# Design review: a minibinder for a Burkholderia AraC family regulator

The target is an AraC family transcriptional regulator from Burkholderia, possibly a single domain of it.

Target sequence: MQLGISRRTVQYAFNDTLNLNPIAYLRAVRLNHVRRELRLGGPVTSAATKWGFWHLSSFAQDYRAMFGELPSATARRYAHREA

Starting binder: HESREENRAEVIRVLHAAAEALGGSEEEVEAAIREVKSVKNPKIRRLVILLLKFMVEEEIEDEPDAEHLKLFLKLLEEAEREVEEELQ

Backbone model:
Amino acid sequence: MQLGISRRTVQYAFNDTLNLNPIAYLRAVRLNHVRRELRLGGPVTSAATKWGFWHLSSFAQDYRAMFGELPSATARRYAHREA
Amino acid sequence: HESREENRAEVIRVLHAAAEALGGSEEEVEAAIREVKSVKNPKIRRLVILLLKFMVEEEIEDEPDAEHLKLFLKLLEEAEREVEEELQ
Repeated sequence: MQLGISRRTVQYAFNDTLNLNPIAYLRAVRLNHVRRELRLGGPVTSAATKWGFWHLSSFAQDYRAMFGELPSATARRYAHREA
Repeated sequence: HESREENRAEVIRVLHAAAEALGGSEEEVEAAIREVKSVKNPKIRRLVILLLKFMVEEEIEDEPDAEHLKLFLKLLEEAEREVEEELQ
């Protein structure tokens, strides 16, 4: 049976009922997890794909928008951790 | 009259668990499903399930071999059937 409920409709219902943008919130949580892994010395591509970011240019833009630097810059800052 | 703040707090816990599941394993997936099922309001629980299904389906399109994501979707579909029966 077709459900007929779109992603946009679900987002509107969350905003109306809970005053919450759940897709944006979940993306922010996932980006924070990626940043945490980069601070521990993890490679950018591995951290991004682990947390569900398969379109790396889009990911990098979202990461920069949230943290003020590209993920490669974070990774370079902490690259010495594996030693 | 339910508290919007209480429902929002429950949903936030689910979203954190779902984020762990996306980057985790079958154990994190099962933990996320337990959090989904703990959402008290069935109308809100249904919204959470539908949101997560859309997101997991997109993630599977990008990584079709992700066994933990296939499990996530399967368990979300089971939870969807249960909540729809509850709402009937």

Every structure and every effect on binding described here is a computational prediction, not a measurement.

## The two binding helices

Candidate 1 combines G23A, M55F and E63N, and ranks better than the start. On binder helix 1, the added methyl of A23 firms up a faint contact with target K50 and W51. On helix 3, F55 keeps methionine's contact with target L26 and also reaches R30, which binder L22 lets go. Loop residue N63 still meets target W54. Fuller surface coverage may explain the gain, though no edit is isolated. This becomes the working design.

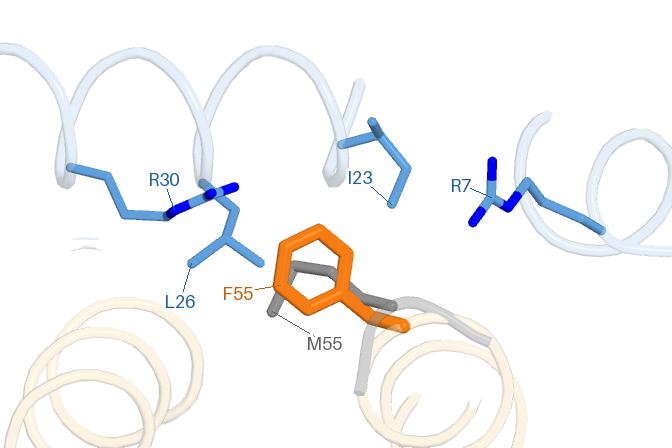
M55F beside target R7, I23, L26 and R30, with the old side chain gray, the new one orange and target residues blue. Dashes in these pictures mark polar contacts in a single prediction; the description keeps to bonds found in a majority of the models.

Candidate 2, with R8A and L47Q, ranks far worse. Binder R8 lay against target L20, and L47 against target A13 and F14, but now the complex cannot be modelled reliably. A polar amide may be poorly suited to that hydrophobic patch. Neither edit is kept.

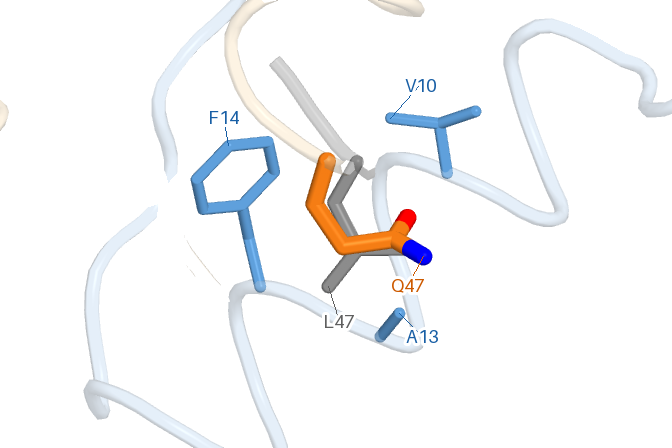
L47Q with target V10, A13 and F14.

Candidate 3 carries L15Y, E20Y, A23T and L51V, and is predicted to be strongly deleterious. No dependable binding mode emerges. The edits disturb both binder L15, which rested on target P22 and Y25, and binder L51, which covered target V10, F14, P22 and I23. Crowding at one and a cavity at the other are plausible, and the set is dropped.

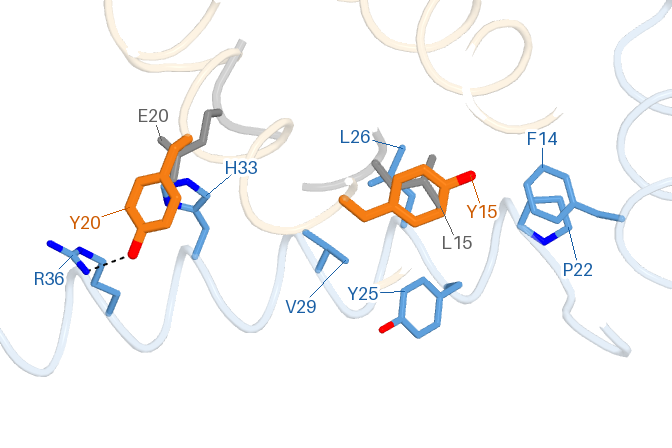
L15Y and E20Y among target F14, P22, Y25, L26, V29, H33 and R36.

Candidate 4 introduces A23I, L47Y and D62Y, and ranks much worse. Binder Y47 adds target V10 to leucine's contacts, but binder I23 loses target K50, Y62 leaves target W54, and binder H16 parts from target V29. The larger side chains seem to fit less well, so the working design stands.

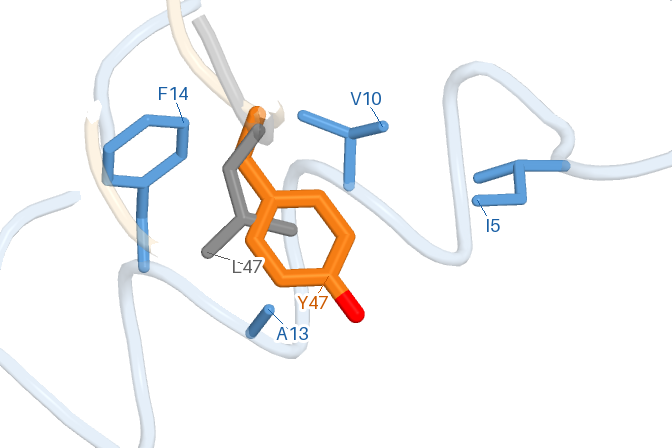
L47Y with target I5, V10, A13 and F14.

Candidate 5 pairs A19S with L47Y and is rejected as far worse. Binder A19 lightly skirted target L26, V29 and their neighbors, whereas serine hydrogen-bonds to target N32. Y47 trades target F14 for V10, and binder H16 loses its packing against target Y25. These changes suggest a displaced binder, for which a new hydrogen bond does not compensate.

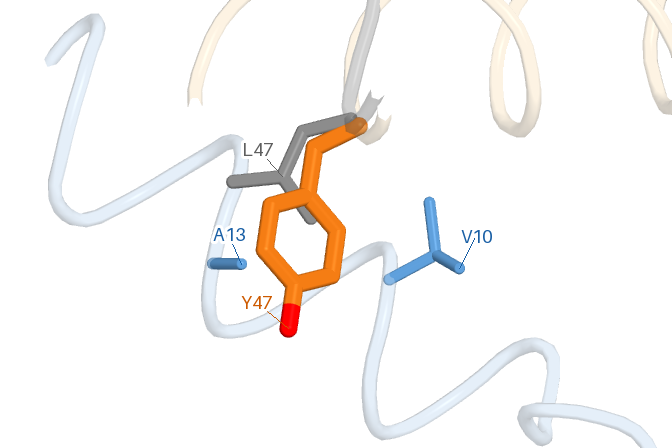
L47Y with target V10 and A13, the old binder superimposed on the new pose.

## The edges near target R7 and L18

Candidate 6 makes the single edit F54Q, which is predicted to be beneficial. Phenylalanine lay against target S6 and R7; glutamine retains only R7, and binder L50 loses target V10. These losses do not explain the gain, although a neutral polar side chain may suit this polar edge better than a ring. Q54 joins the working design.

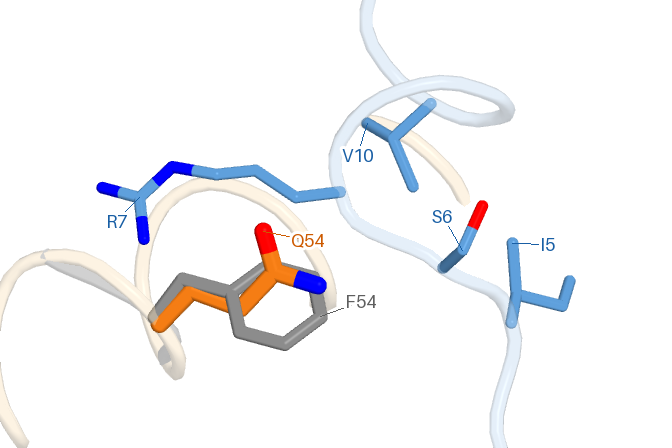
F54Q with target I5, S6, R7 and V10.

With E20L, V48A and Q54E, candidate 7 ranks far worse. Binder position 20 exchanges a hydrogen bond to target H33 for contact with target W51, and A48 scarcely reaches target F14. Despite its charge, E54 only grazes target R7. Any of these losses could matter, and none of the edits is retained.

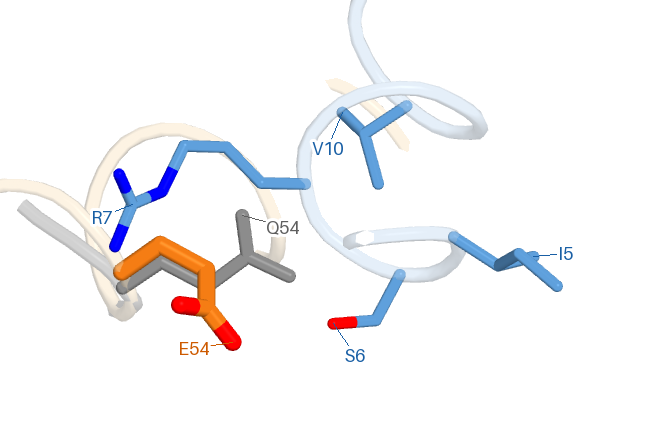
Q54E with target I5, S6, R7 and V10.

Candidate 8, R4E with F55M, ranks worse and is set aside. Binder R4 donated a hydrogen bond to the backbone of target T17 and leaned on target L18. Glutamate cannot donate that bond and makes only faint contact. M55 still reaches target L26 and adds I23, so the arginine is a plausible, though unproven, source of the loss.

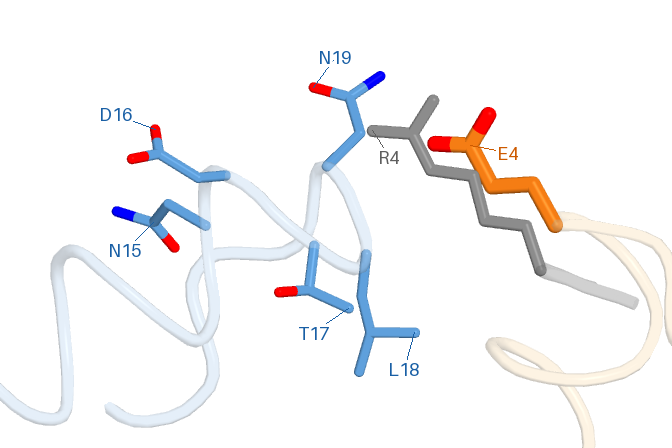
R4E with target N15, D16, T17, L18 and N19.

R8L and E58F, in candidate 9, are predicted to be strongly deleterious together. Binder L8 settles against target L20 as binder V11 loses it. F58 gives up glutamate's salt bridge to target R7 and finds no lasting partner, probably a poor exchange. The working design is unchanged.

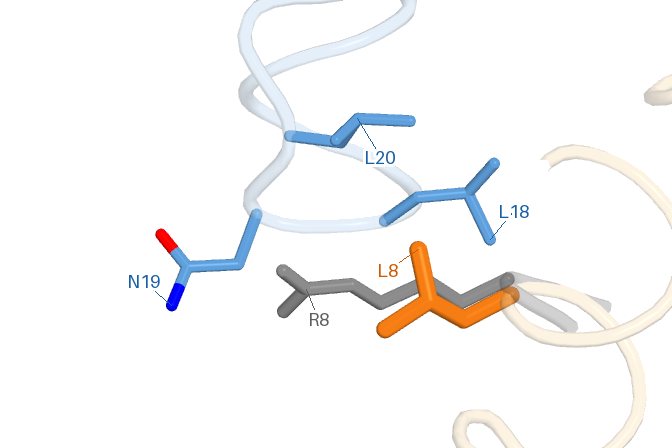
R8L with target L18, N19 and L20.

Candidate 10 brings F55D and E58D, and ranks much worse. Binder D58 preserves the salt bridge to target R7, and D55 forms one with target R30 but abandons target L26. Even with new backbone hydrogen bonds elsewhere, charge pairing seems unable to replace hydrophobic cover. Both edits are discarded.

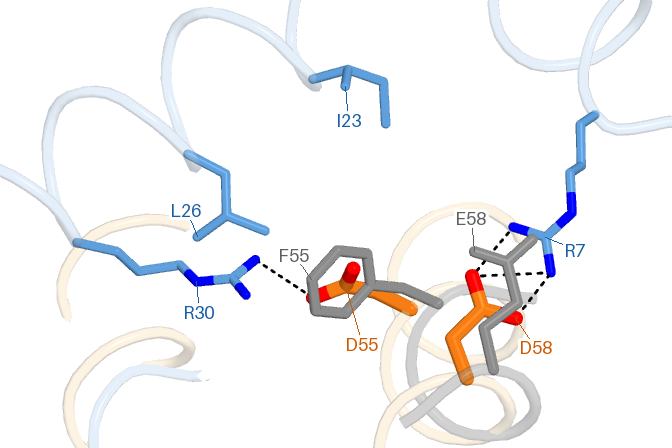
F55D and E58D with target R7, I23, L26 and R30.

## The surface from target F14 to R30

Candidate 11 tries V11Y and I44H and is dropped as far worse. Binder V11 nestled among target F14, L18 and L20, with binder I44 against target T17 and L18. The model now gives no trustworthy placement, perhaps because the rings are too bulky or polar for this patch.

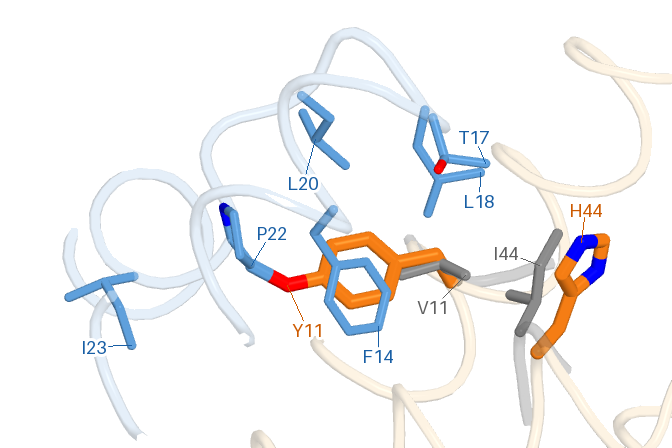
V11Y and I44H with target F14, T17, L18, L20, P22 and I23.

For candidate 12, R4L and L15K, the prediction is strongly deleterious. Again the binder's position is uncertain. Leucine cannot make R4's hydrogen bond to target T17, and lysine would bring charge to the largely nonpolar site at target P22 and Y25. Neither is carried forward.

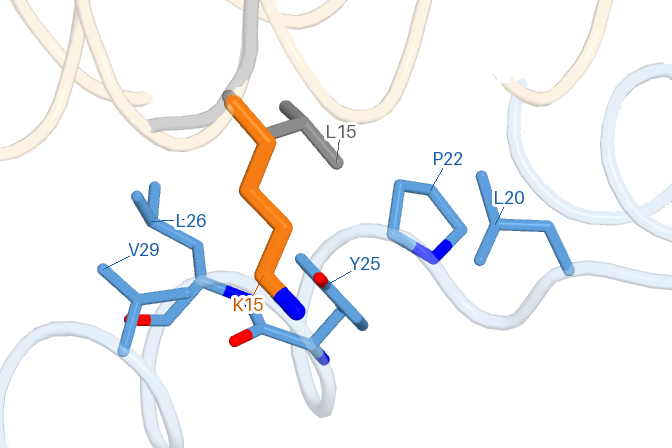
L15K with target L20, P22, Y25, L26 and V29, the variant superimposed on the earlier design's pose.

Candidate 13 combines I44L and D62K and ranks better. Binder L44 only brushes target F14 and L18, where isoleucine sat firmly against T17 and L18. K62 keeps target W54 but approaches the like charge of target R30. Binder R8 gains a hydrogen bond to the target L18 backbone, and F55 replaces binder L51 at target I23. The contacts offer no clear reason for the gain. Both edits enter the working design.

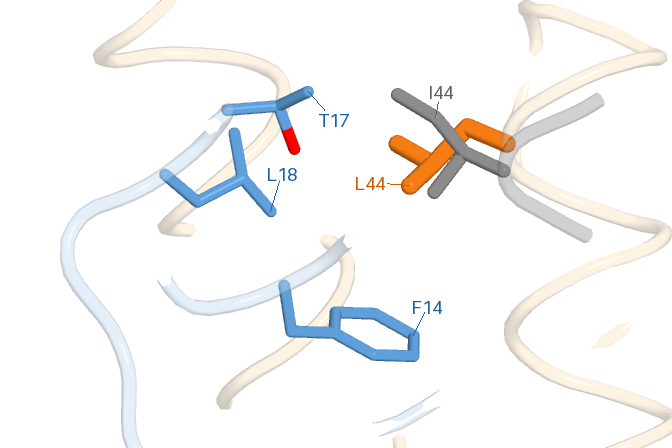
I44L with target F14, T17 and L18.

Candidate 14 is H16M alone, and it ranks far worse. Histidine hydrogen-bonded to target Y25 and rested on V29; methionine hardly engages either. The salt bridge from binder E59 to target R30 also disappears. A compact polar ring may help seat helix 1, and H16 stays.

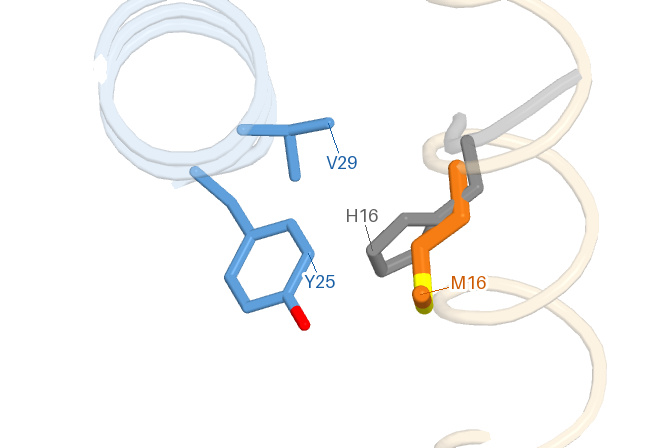
H16M with target Y25 and V29.

Candidate 15, K53I with F55Y, is predicted to be deleterious. Binder position 53 has no persistent target contact before or after. Y55 keeps target I23 and L26 and adds a hydrogen bond to target R30, so the contacts leave the decline unexplained. The pair is not adopted.

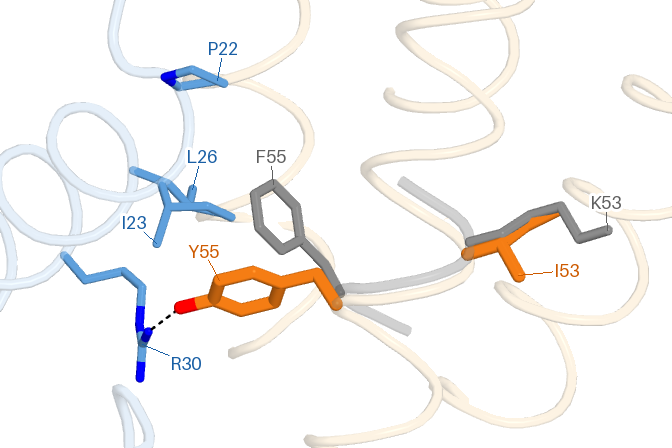
F55Y and K53I with target P22, I23, L26 and R30.

V11A, alone in candidate 16, is predicted to be neutral. Alanine keeps target F14 but releases L18 and L20. Binder L44 takes up target L18, while other contacts come and go, suggesting that the interface can adjust to a smaller residue here. The working design keeps valine.

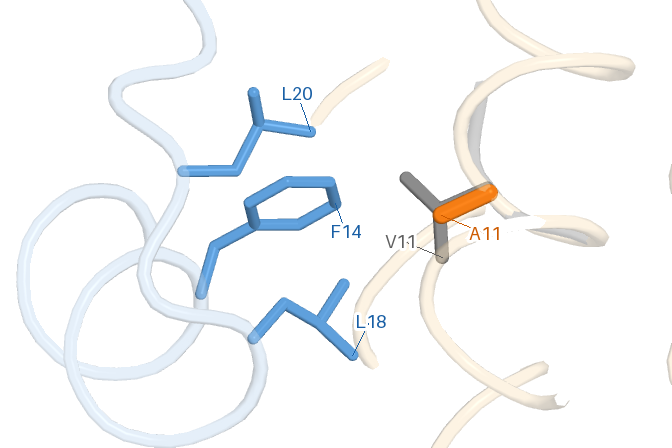
V11A with target F14, L18 and L20.

Candidate 17 combines V11A, I12L, L22V and E59Q, and ranks better. Binder L12 holds target Y25 and covers the target L20 that A11 vacates. V22 meets target R30 and W51 more firmly than leucine met R30, and binder L15 gains target L26. Q59 forfeits the R30 salt bridge, and H16 its hydrogen bond to Y25. Improved packing may outweigh these losses, and all four edits pass into the working design.

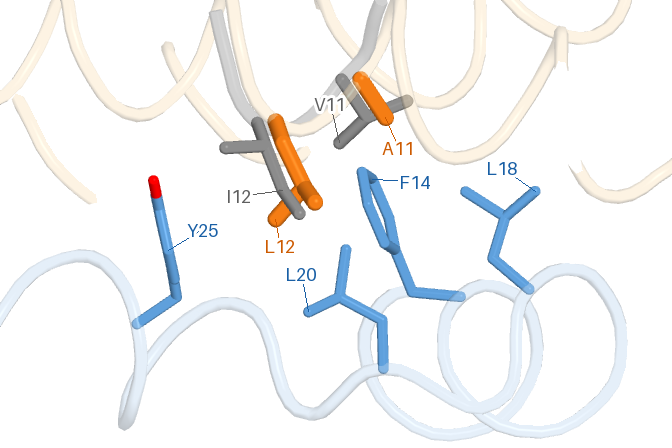
V11A and I12L with target F14, L18, L20 and Y25.

Candidate 18, with A23G and F55Y, ranks about the same. Glycine loosens the contact with target K50 and W51, and binder E20 loses its hydrogen bond to target H33. Y55 keeps target L26 and R30 and hydrogen-bonds to the latter. The effects may cancel or simply be small, and neither edit is kept.

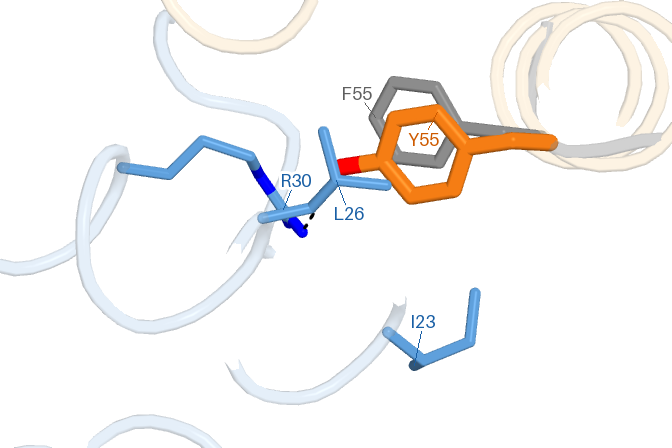
F55Y with target I23, L26 and R30.

Candidate 19 carries H16W, L51Y and E58I, and ranks far worse. W16 still meets target V29, and I58, like the glutamate it replaces, only skims target R7. Binder Y51 extends to target I23 and L26, but binder A11 loses target F14 and binder L50 loses target V10. The larger rings may push neighbors away, and the edits are dropped.

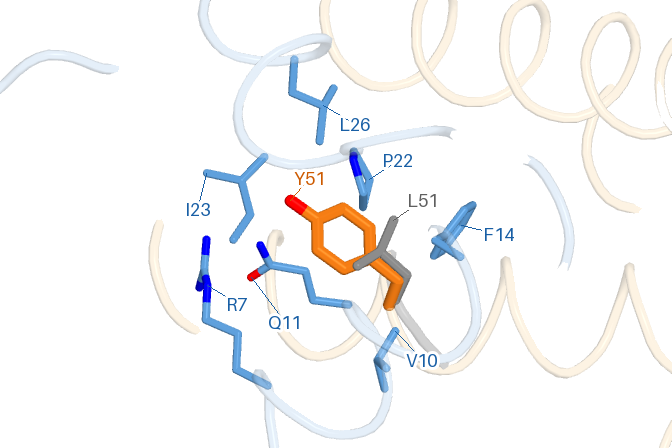
L51Y with target R7, V10, Q11, F14, P22, I23 and L26.

## The interface as a whole

Candidate 17 is the best design, ranking far better than the start, with a confidently predicted interface.

Final binder: HESREENRAEALRVLHAAAEAVAGSEEEVEAAIREVKSVKNPKLRRLVILLLKQFVEEQIEKNPDAEHLKLFLKLLEEAEREVEEELQ

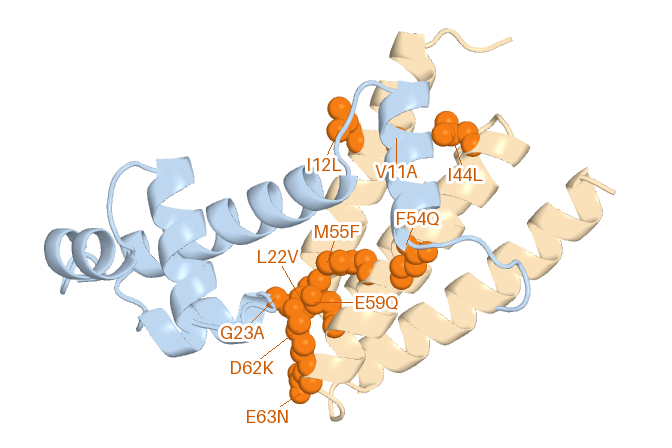
The final complex, with the target pale blue, the binder pale orange and side chains that differ from the start as orange spheres.

The predictions favor medium-sized aliphatic side chains at the center: binder L15, L47, V48 and L51 around target F14, with L12 spanning target L20 and Y25. L44 and L50 extend this cover to target L18 and V10. F55 suits target L26 and R30, where tyrosine brings no clear advantage. Small residues fit binder positions 11, 19 and 23, with V22 beside target R30 and W51.

At the edges, the predictions favor binder R4 bonding to the target T17 backbone, H16 against target V29, E20 bonding to target H33, and Q54 beside target R7. K62 and N63 lie against target W54. E58 is worth keeping, although its salt bridge does not persist.

The predictions disfavor tyrosine at binder positions 11, 15, 47 and 51, polar or charged replacements at 15 and 47, and aspartate at 55, though all were tested alongside other edits. The clearest single-edit evidence favors glutamine over phenylalanine at 54 and histidine over methionine at 16. Extra salt bridges or hydrogen bonds do not appear to make up for disturbed hydrophobic packing.